A phenylalanine on one of the target's helices is the landmark of this binding site, where the starting binder rests several side chains against its ring. The target is a MurR/RpiR family transcriptional regulator from Mesorhizobium, possibly a single domain of it, and the partner is a 68-residue minibinder. All structures and binding outcomes here are predictions from modelled interfaces, not measurements.

Target sequence: MKSLGLKDKPKSLHEIKTAIAKREVRLSPALEKVARQALERPEIVAFESAAEIANRCSVSTTALTRLARCFGFSTFREMKKVFQDNLRSGSARFATQAPKIVRSVQPG

Starting binder: SMPALMAAERTLTGRTNYLKFLLRRMEKAKKGSGGPALRDLEQFQREVQRDLRIVQKSLRMVRAMMAQ

Folding the sequences together gives this model.
């Protein structure tokens, strides 16, 4: 059983996907459907309100909170932040990579 | 080398265009938002704007090297 603690919660979409694939979390059929939809279209989770996301998935906003808590988040907003961070830095090739790219092409 | 500079310019241009796309999507989402949801989008937008400034500075540096 996965404990509910800050050090146990996923820091990336990859960790969320892995937790599901390795059965480190147990999801009801309804919550599994929501998780699958979220992972297929992460931008919807990043941009839209909990009410809009719940409506898209045909669940209540309470279900979104329950989903987040299955992964160890305290709130759905904490889970949403992971999706937002994925769009910003889901690969290390965005802002943190740009200065490295410049250095790699500098003379001498 | 010019081929390496050209590849870097393409990569940084692609990153720039992607971040600008995210900002456009956020502006659209903000029109339908209020209260805590709007504040969340505004914080996310500030983060992406910061990322964009970094990438644009890097792109300007590469383009300056290409002009030499």
């Amino acid at each position: 059983m996965k404990s509910l603690g800050l050090k146990d919660k996923p820091k990336s979409l990859h960790e969320i996907k892995t937790a599901i694939a390795k059965r480190e979390v147990r999801l009801s059929p309804a919550l599994e459907k929501v998780a699958r939809q979220a992972l297929e279209r992460p931008e919807i989770v990043a941009f839209e309100s909990a009410a809009e996301i719940a409506n898209r998935c045909s669940v209540s906003t309470t279900a979104l909170t329950r989903l987040a808590r299955c992964f160890g988040f305290s709130t759905f907003r904490e889970m949403k932040k992971v999706f937002q961070d994925n769009l910003r830095s889901g690969s290390a090739r965005f802002a943190t990579q740009a200065p490295k790219i410049v250095r790699s092409v500098q003379p001498g | 080398s010019m081929p390496a500079l050209m590849a870097a310019e393409r990569t940084l241009t692609g990153r720039t265009n992607y971040l600008k796309f995210l900002l456009r999507r956020m502006e659209k989402a903000k029109k339908g938002s209020g209260g805590p949801a709007l504040r969340d989008l505004e914080q996310f937008q500030r983060e992406v704007q910061r990322d964009l400034r970094i990438v644009q500075k890097s792109l300007r540096m590469v383009r300056a090297m290409m002009a030499q």

The binder presents two helices. The first runs past the target's V105, F94, L87 and F47, while the second pairs acidic side chains with the target's R77, K81 and R88 and continues toward V102. Every replacement is made in the binder, and each variant is built on and compared with the current lead, initially the starting sequence.

## Position 58

S58→N: keep or toss, binding-wise? Either; predicted binding is about the same, so the lead stays. The serine on helix 2 lies against the target's A98, whereas the larger asparagine finds no stable partner. The binder shifts, and its L5 and L12 lose their packing, at little apparent cost.

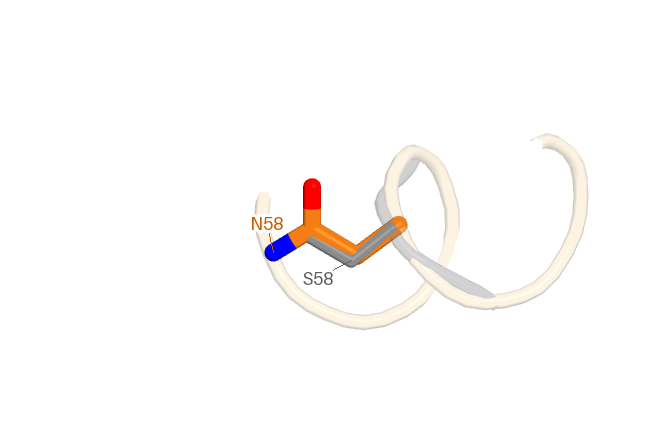
S58→N, with the old binder overlaid on the new pose and no target residue near enough to draw; close-ups show old side chains in gray, new ones in orange and target residues in blue. These views use one predicted model apiece and draw its polar contacts as dashes; some don't hold up in repeat predictions, and the text doesn't count them.

## Positions 22, 44 and 47

How would binding shift with L22→R, F44→A and E47→D? It is predicted to hold roughly steady, and the lead is retained. Arginine still packs on the target's L87. Alanine gives up phenylalanine's contacts with the target's F47, Q84 and L87, only grazing R88. Aspartate keeps the salt bridge to R88 but loses the one to K81. Gains elsewhere, including a bridge from binder R25 to target E48, may compensate.

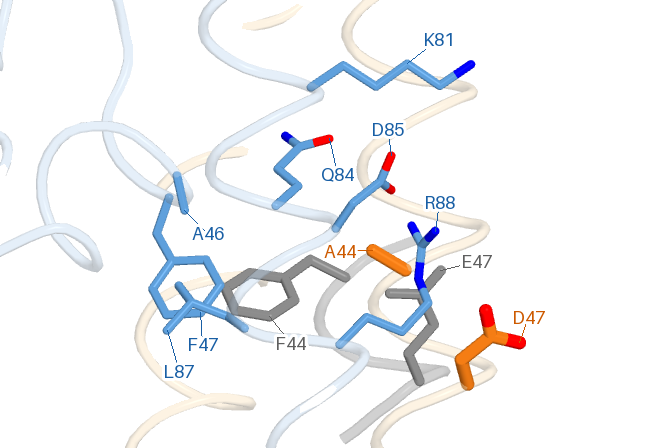
F44→A and E47→D beside target residues including F47, K81, Q84, L87 and R88.

## Positions 22, 29 and 37

Is binding worse or better with L22→H, A29→G and A37→K? Far worse, by prediction. The pose moves, and histidine meets the target's F47 instead of L87. Positions 29 and 37 lose their faint contacts. A polar ring may suit this greasy patch poorly, and glycine can loosen a helix, but the replacements cannot be judged separately.

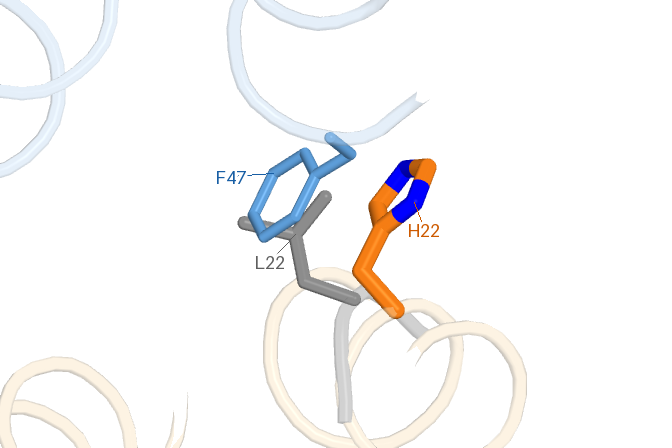
L22→H near target F47, with the old binder overlaid on the new pose.

## Position 26

M26→I: keep or toss? Keep; predicted binding improves, and this becomes the current lead. Both side chains pack from helix 1 onto the target's F47, but the stiffer, branched isoleucine may fit the ring more snugly. Farther along, the binder's T11 and L12 gain contact with target F94 as its Y18 loses it.

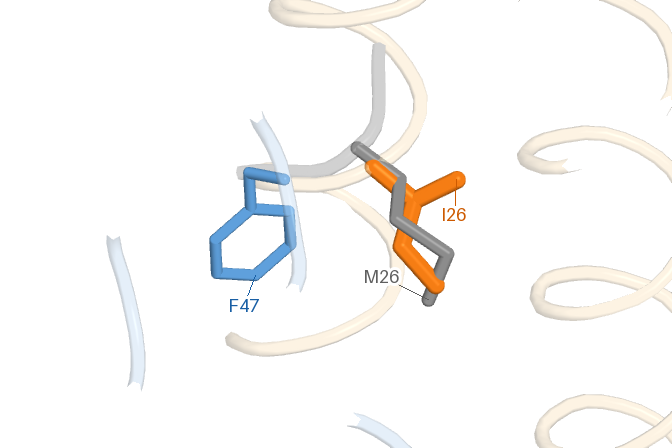
M26→I beside target F47.

## Positions 18, 54 and 55

What would Y18→M, I54→L and V55→I do to binding? They are predicted to weaken it, so the lead stands. Methionine cannot make tyrosine's hydrogen bond to the backbone of target L87. Leucine keeps the target's A95 but loses P99, while isoleucine preserves valine's packing on F94 and A95. The binder's D40 also loses its bridge to target R77. Any of these losses could contribute.

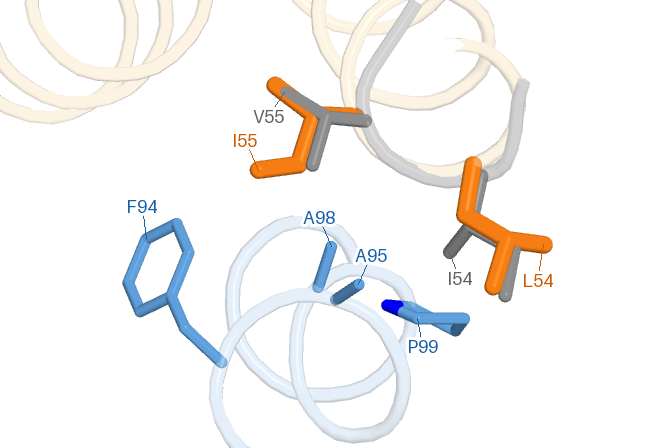
I54→L and V55→I near target F94, A95, A98 and P99.

## Positions 8, 25 and 47

Do A8→L, R25→P and E47→V make binding worse or better? Worse, in the model. The pose shifts, and leucine finds no lasting contact where alanine brushes the target's I101 and V105. Proline still touches target F47 but tends to disrupt helices. Valine retains packing on R88 while forfeiting the salt bridges to it and K81. Helix strain and lost charge pairing are both plausible causes.

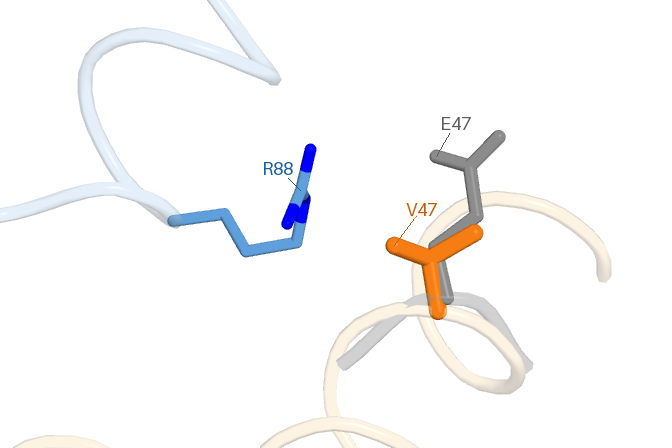
E47→V beside target R88, with the old binder overlaid on the new pose.

## Positions 12, 25 and 41

L12→R, R25→E and L41→E: keep or toss? Toss; computed binding worsens. Arginine abandons leucine's packing on the target's F94 and A98, and glutamate 41 only skims target F47. In the shifted pose, glutamate 25 touches F47 and I101. Trading two interface leucines for charged residues probably costs hydrophobic contact, though no replacement is isolated.

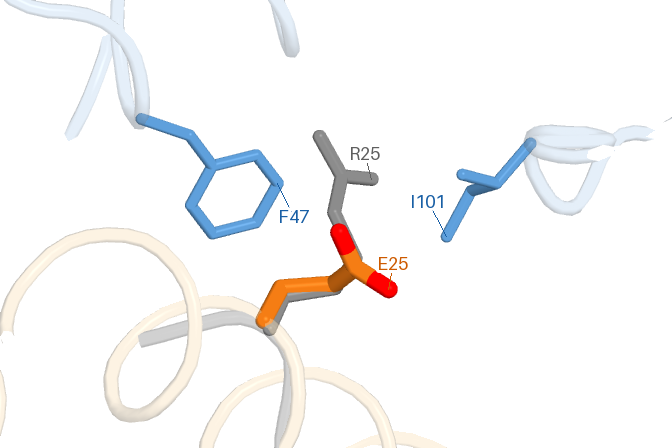
R25→E near target F47 and I101, with the old binder overlaid on the new pose.

## Position 26 with lysine

How would binding shift with I26→K? It is predicted to weaken sharply. Isoleucine rests on the target's F47, but with lysine the model cannot place the binder reliably, so the new contacts are unknown. A charged tip is presumably costly in this hydrophobic spot.

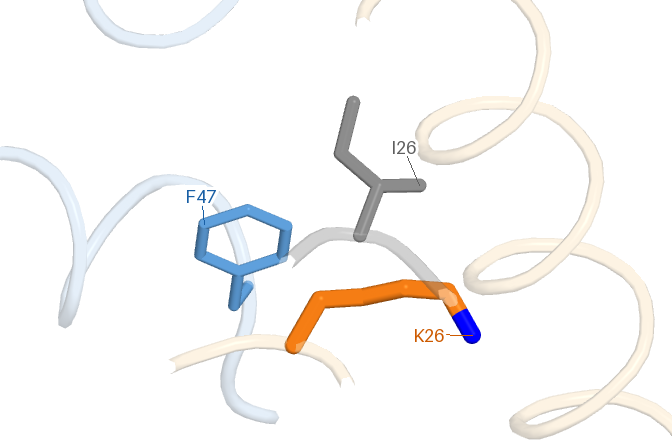
I26→K and target F47.

## Position 22 with tyrosine

Is binding worse or better with L22→Y? The prediction is far worse. Tyrosine keeps leucine's contact with target L87 and adds F47, but the binder's A29 loses F47 and its F44 loses L87. The ring may crowd its neighbours, which would fit both the poor histidine variant and the tolerated one with flexible arginine.

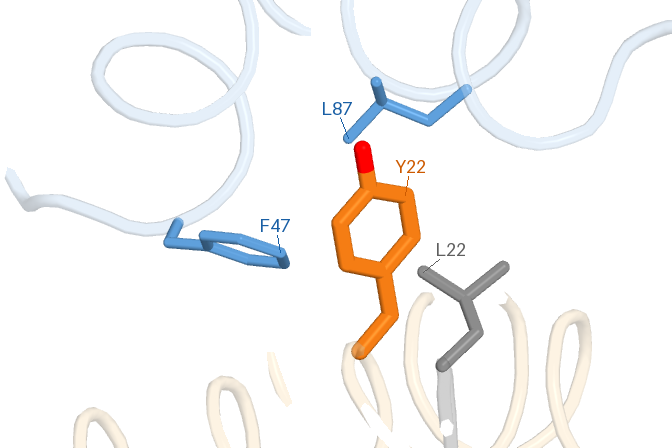
L22→Y with target F47 and L87.

## Position 51

D51→I: keep or toss? Either; predicted binding hardly moves, and the lead is unchanged. Aspartate on helix 2 forms a salt bridge with target R88 and packs on A95. Isoleucine drops the bridge but covers the target's S91, A92 and A95, apparently an even exchange of charge pairing for packing.

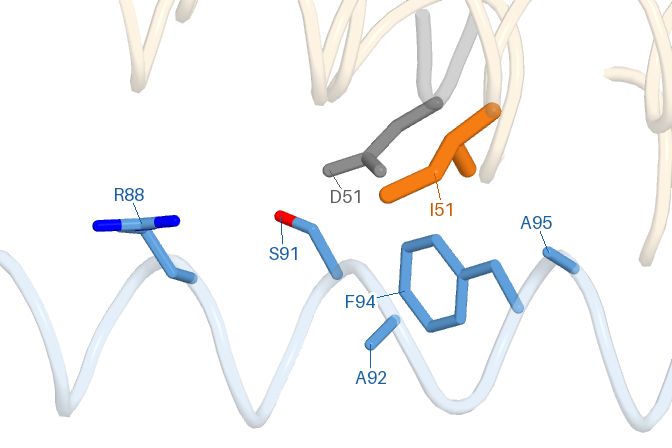
D51→I among target R88, S91, A92, F94 and A95.

## Position 26 with alanine

How would binding respond to I26→A? It is expected to weaken. Alanine still reaches the target's F47, but a methyl group offers much less surface, suggesting that bulk matters here as well as nonpolar character. The binder's D40 also loses its links to target K80 and Q84.

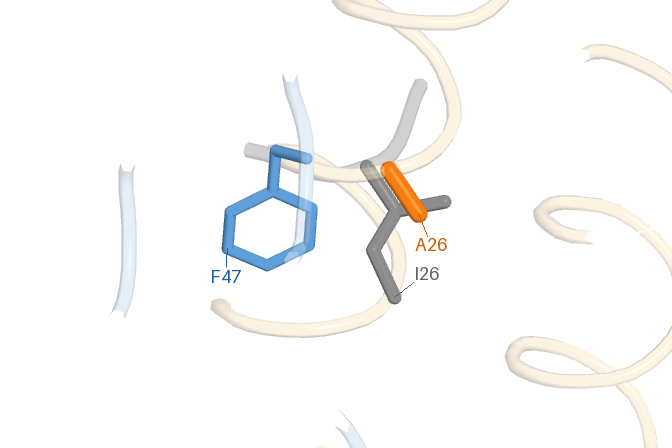
I26→A beside target F47.

## Position 54

Is binding worse or better with I54→V? Neither; the prediction is much the same, so the lead stays. Valine, one carbon smaller, keeps the target's P99 and lets go of A95, a contact that seems dispensable from this position.

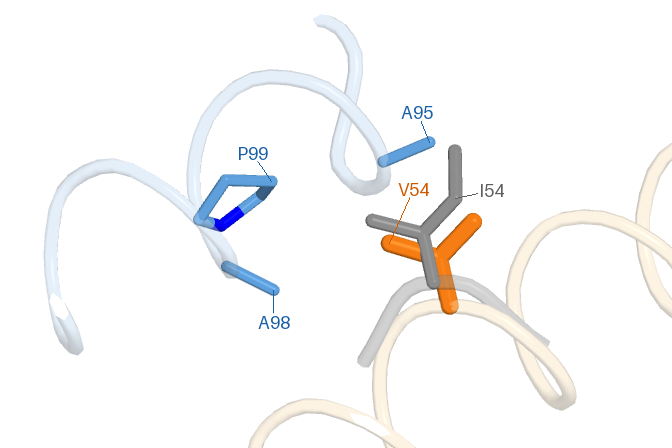
I54→V near target A95, A98 and P99.

## Position 15

R15→M: keep or toss? Keep; modelled binding improves, making this the current lead. Arginine on helix 1 lies across the target's G90, S91 and F94, while methionine packs on F94 alone. A long, uncharged chain plausibly suits that ring better. The binder's Y18 also trades its hydrogen bond to target L87 for packing on F94.

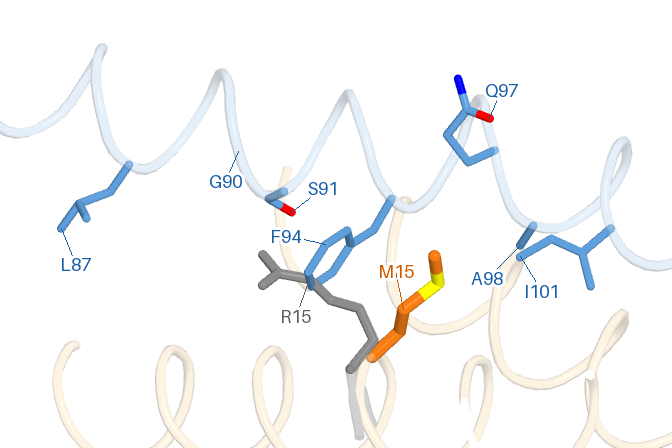
R15→M with target residues including G90, S91 and F94.

## Position 4

How would binding shift with A4→S? It is predicted to stay about level, and the lead remains. Near the start of helix 1, both small side chains merely graze the target's V105, so the added hydroxyl probably has little to affect.

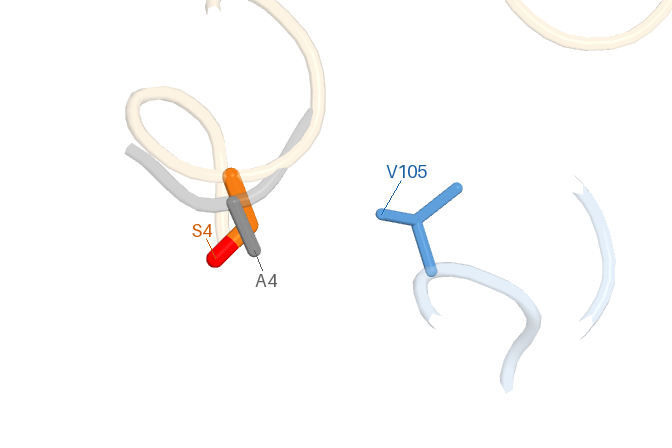
A4→S near target V105.

## Position 37

Is binding worse or better with A37→S? Neither, by prediction, and serine is not carried forward. Alanine's faint contact with target R77 disappears, as do those made to R77 by the binder's P36 and D40. New packing of binder F21 on target E43 and binder L22 on target L87 may offset this.

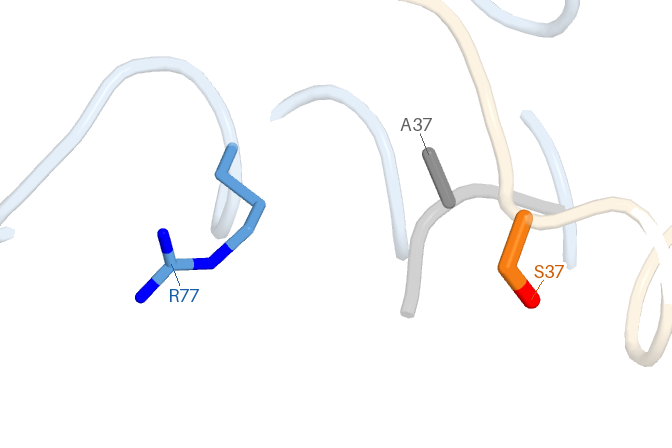
A37→S near target R77.

## Position 15 with valine

M15→V: keep or toss? Toss; predicted binding worsens. Valine keeps methionine's contact with target F94 and adds S91, but the binder's Y18 loses F94 and its L12 loses A98. A short, branched side chain may cover the ring less well, even while touching more residues.

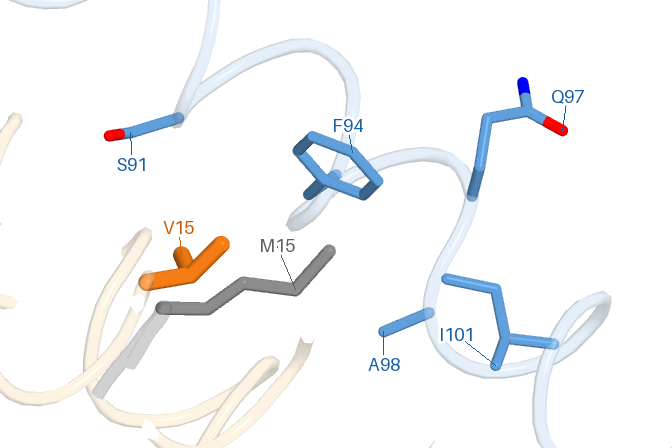
M15→V among target S91, F94, Q97, A98 and I101.

## Positions 36, 44 and 55

How would binding shift with P36→E, F44→M and V55→I? It is predicted to strengthen, and this variant becomes the lead. Proline only packs on target R77, whereas glutamate adds a salt bridge and a backbone hydrogen bond. Methionine preserves phenylalanine's contacts with the target's F47, Q84, L87 and R88, and isoleucine adds A95 to valine's F94 and A98. The charge pairing is an appealing explanation, but credit belongs to the group; V55→I also appears in an earlier variant with weaker predicted binding.

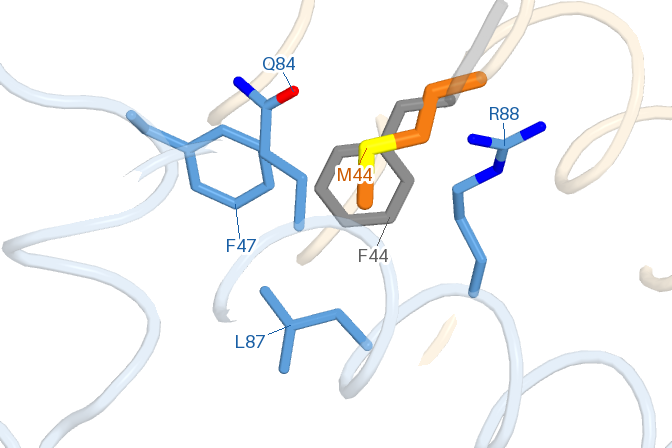
F44→M among target F47, Q84, L87 and R88.

## The resulting design

The best design overall carries R15→M, M26→I, P36→E, F44→M and V55→I. Its modelled interface is confident, and its predicted binding is far better than the starting binder's.

Final binder: SMPALMAAERTLTGMTNYLKFLLRRIEKAKKGSGGEALRDLEQMQREVQRDLRIIQKSLRMVRAMMAQ

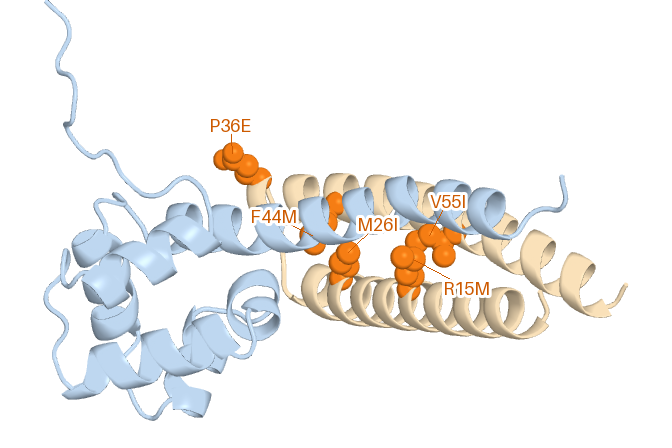
The final complex, with the target in pale blue, the binder in pale orange and side chains that differ from the start as orange spheres.

## What this target wants

The predictions favor hydrophobic cover for the target's two exposed phenylalanines. Around target F47, binder position 26 does best with isoleucine among the residues tried, supported by L22, L41 and M44. At target F94, binder position 15 prefers methionine to arginine or valine, with Y18, L19 and I55 alongside. The binder's L5, L12, M61 and M65 extend the packing over the target's A98 to V105.

The favored design also sets acidic residues against the target's basic ones: binder E36 and D40 meet R77, D40 meets K81, and binder E47 meets R88. Binder positions 4, 37, 51, 54 and 58 tolerate the single replacements tried without a predicted gain.

The clearest things to avoid, by prediction, are lysine or alanine at binder position 26, tyrosine at 22 and valine at 15. Proline within helix 1 and charges in place of the binder's L12 and L41 also look unfavorable, though that evidence comes only from combined replacements.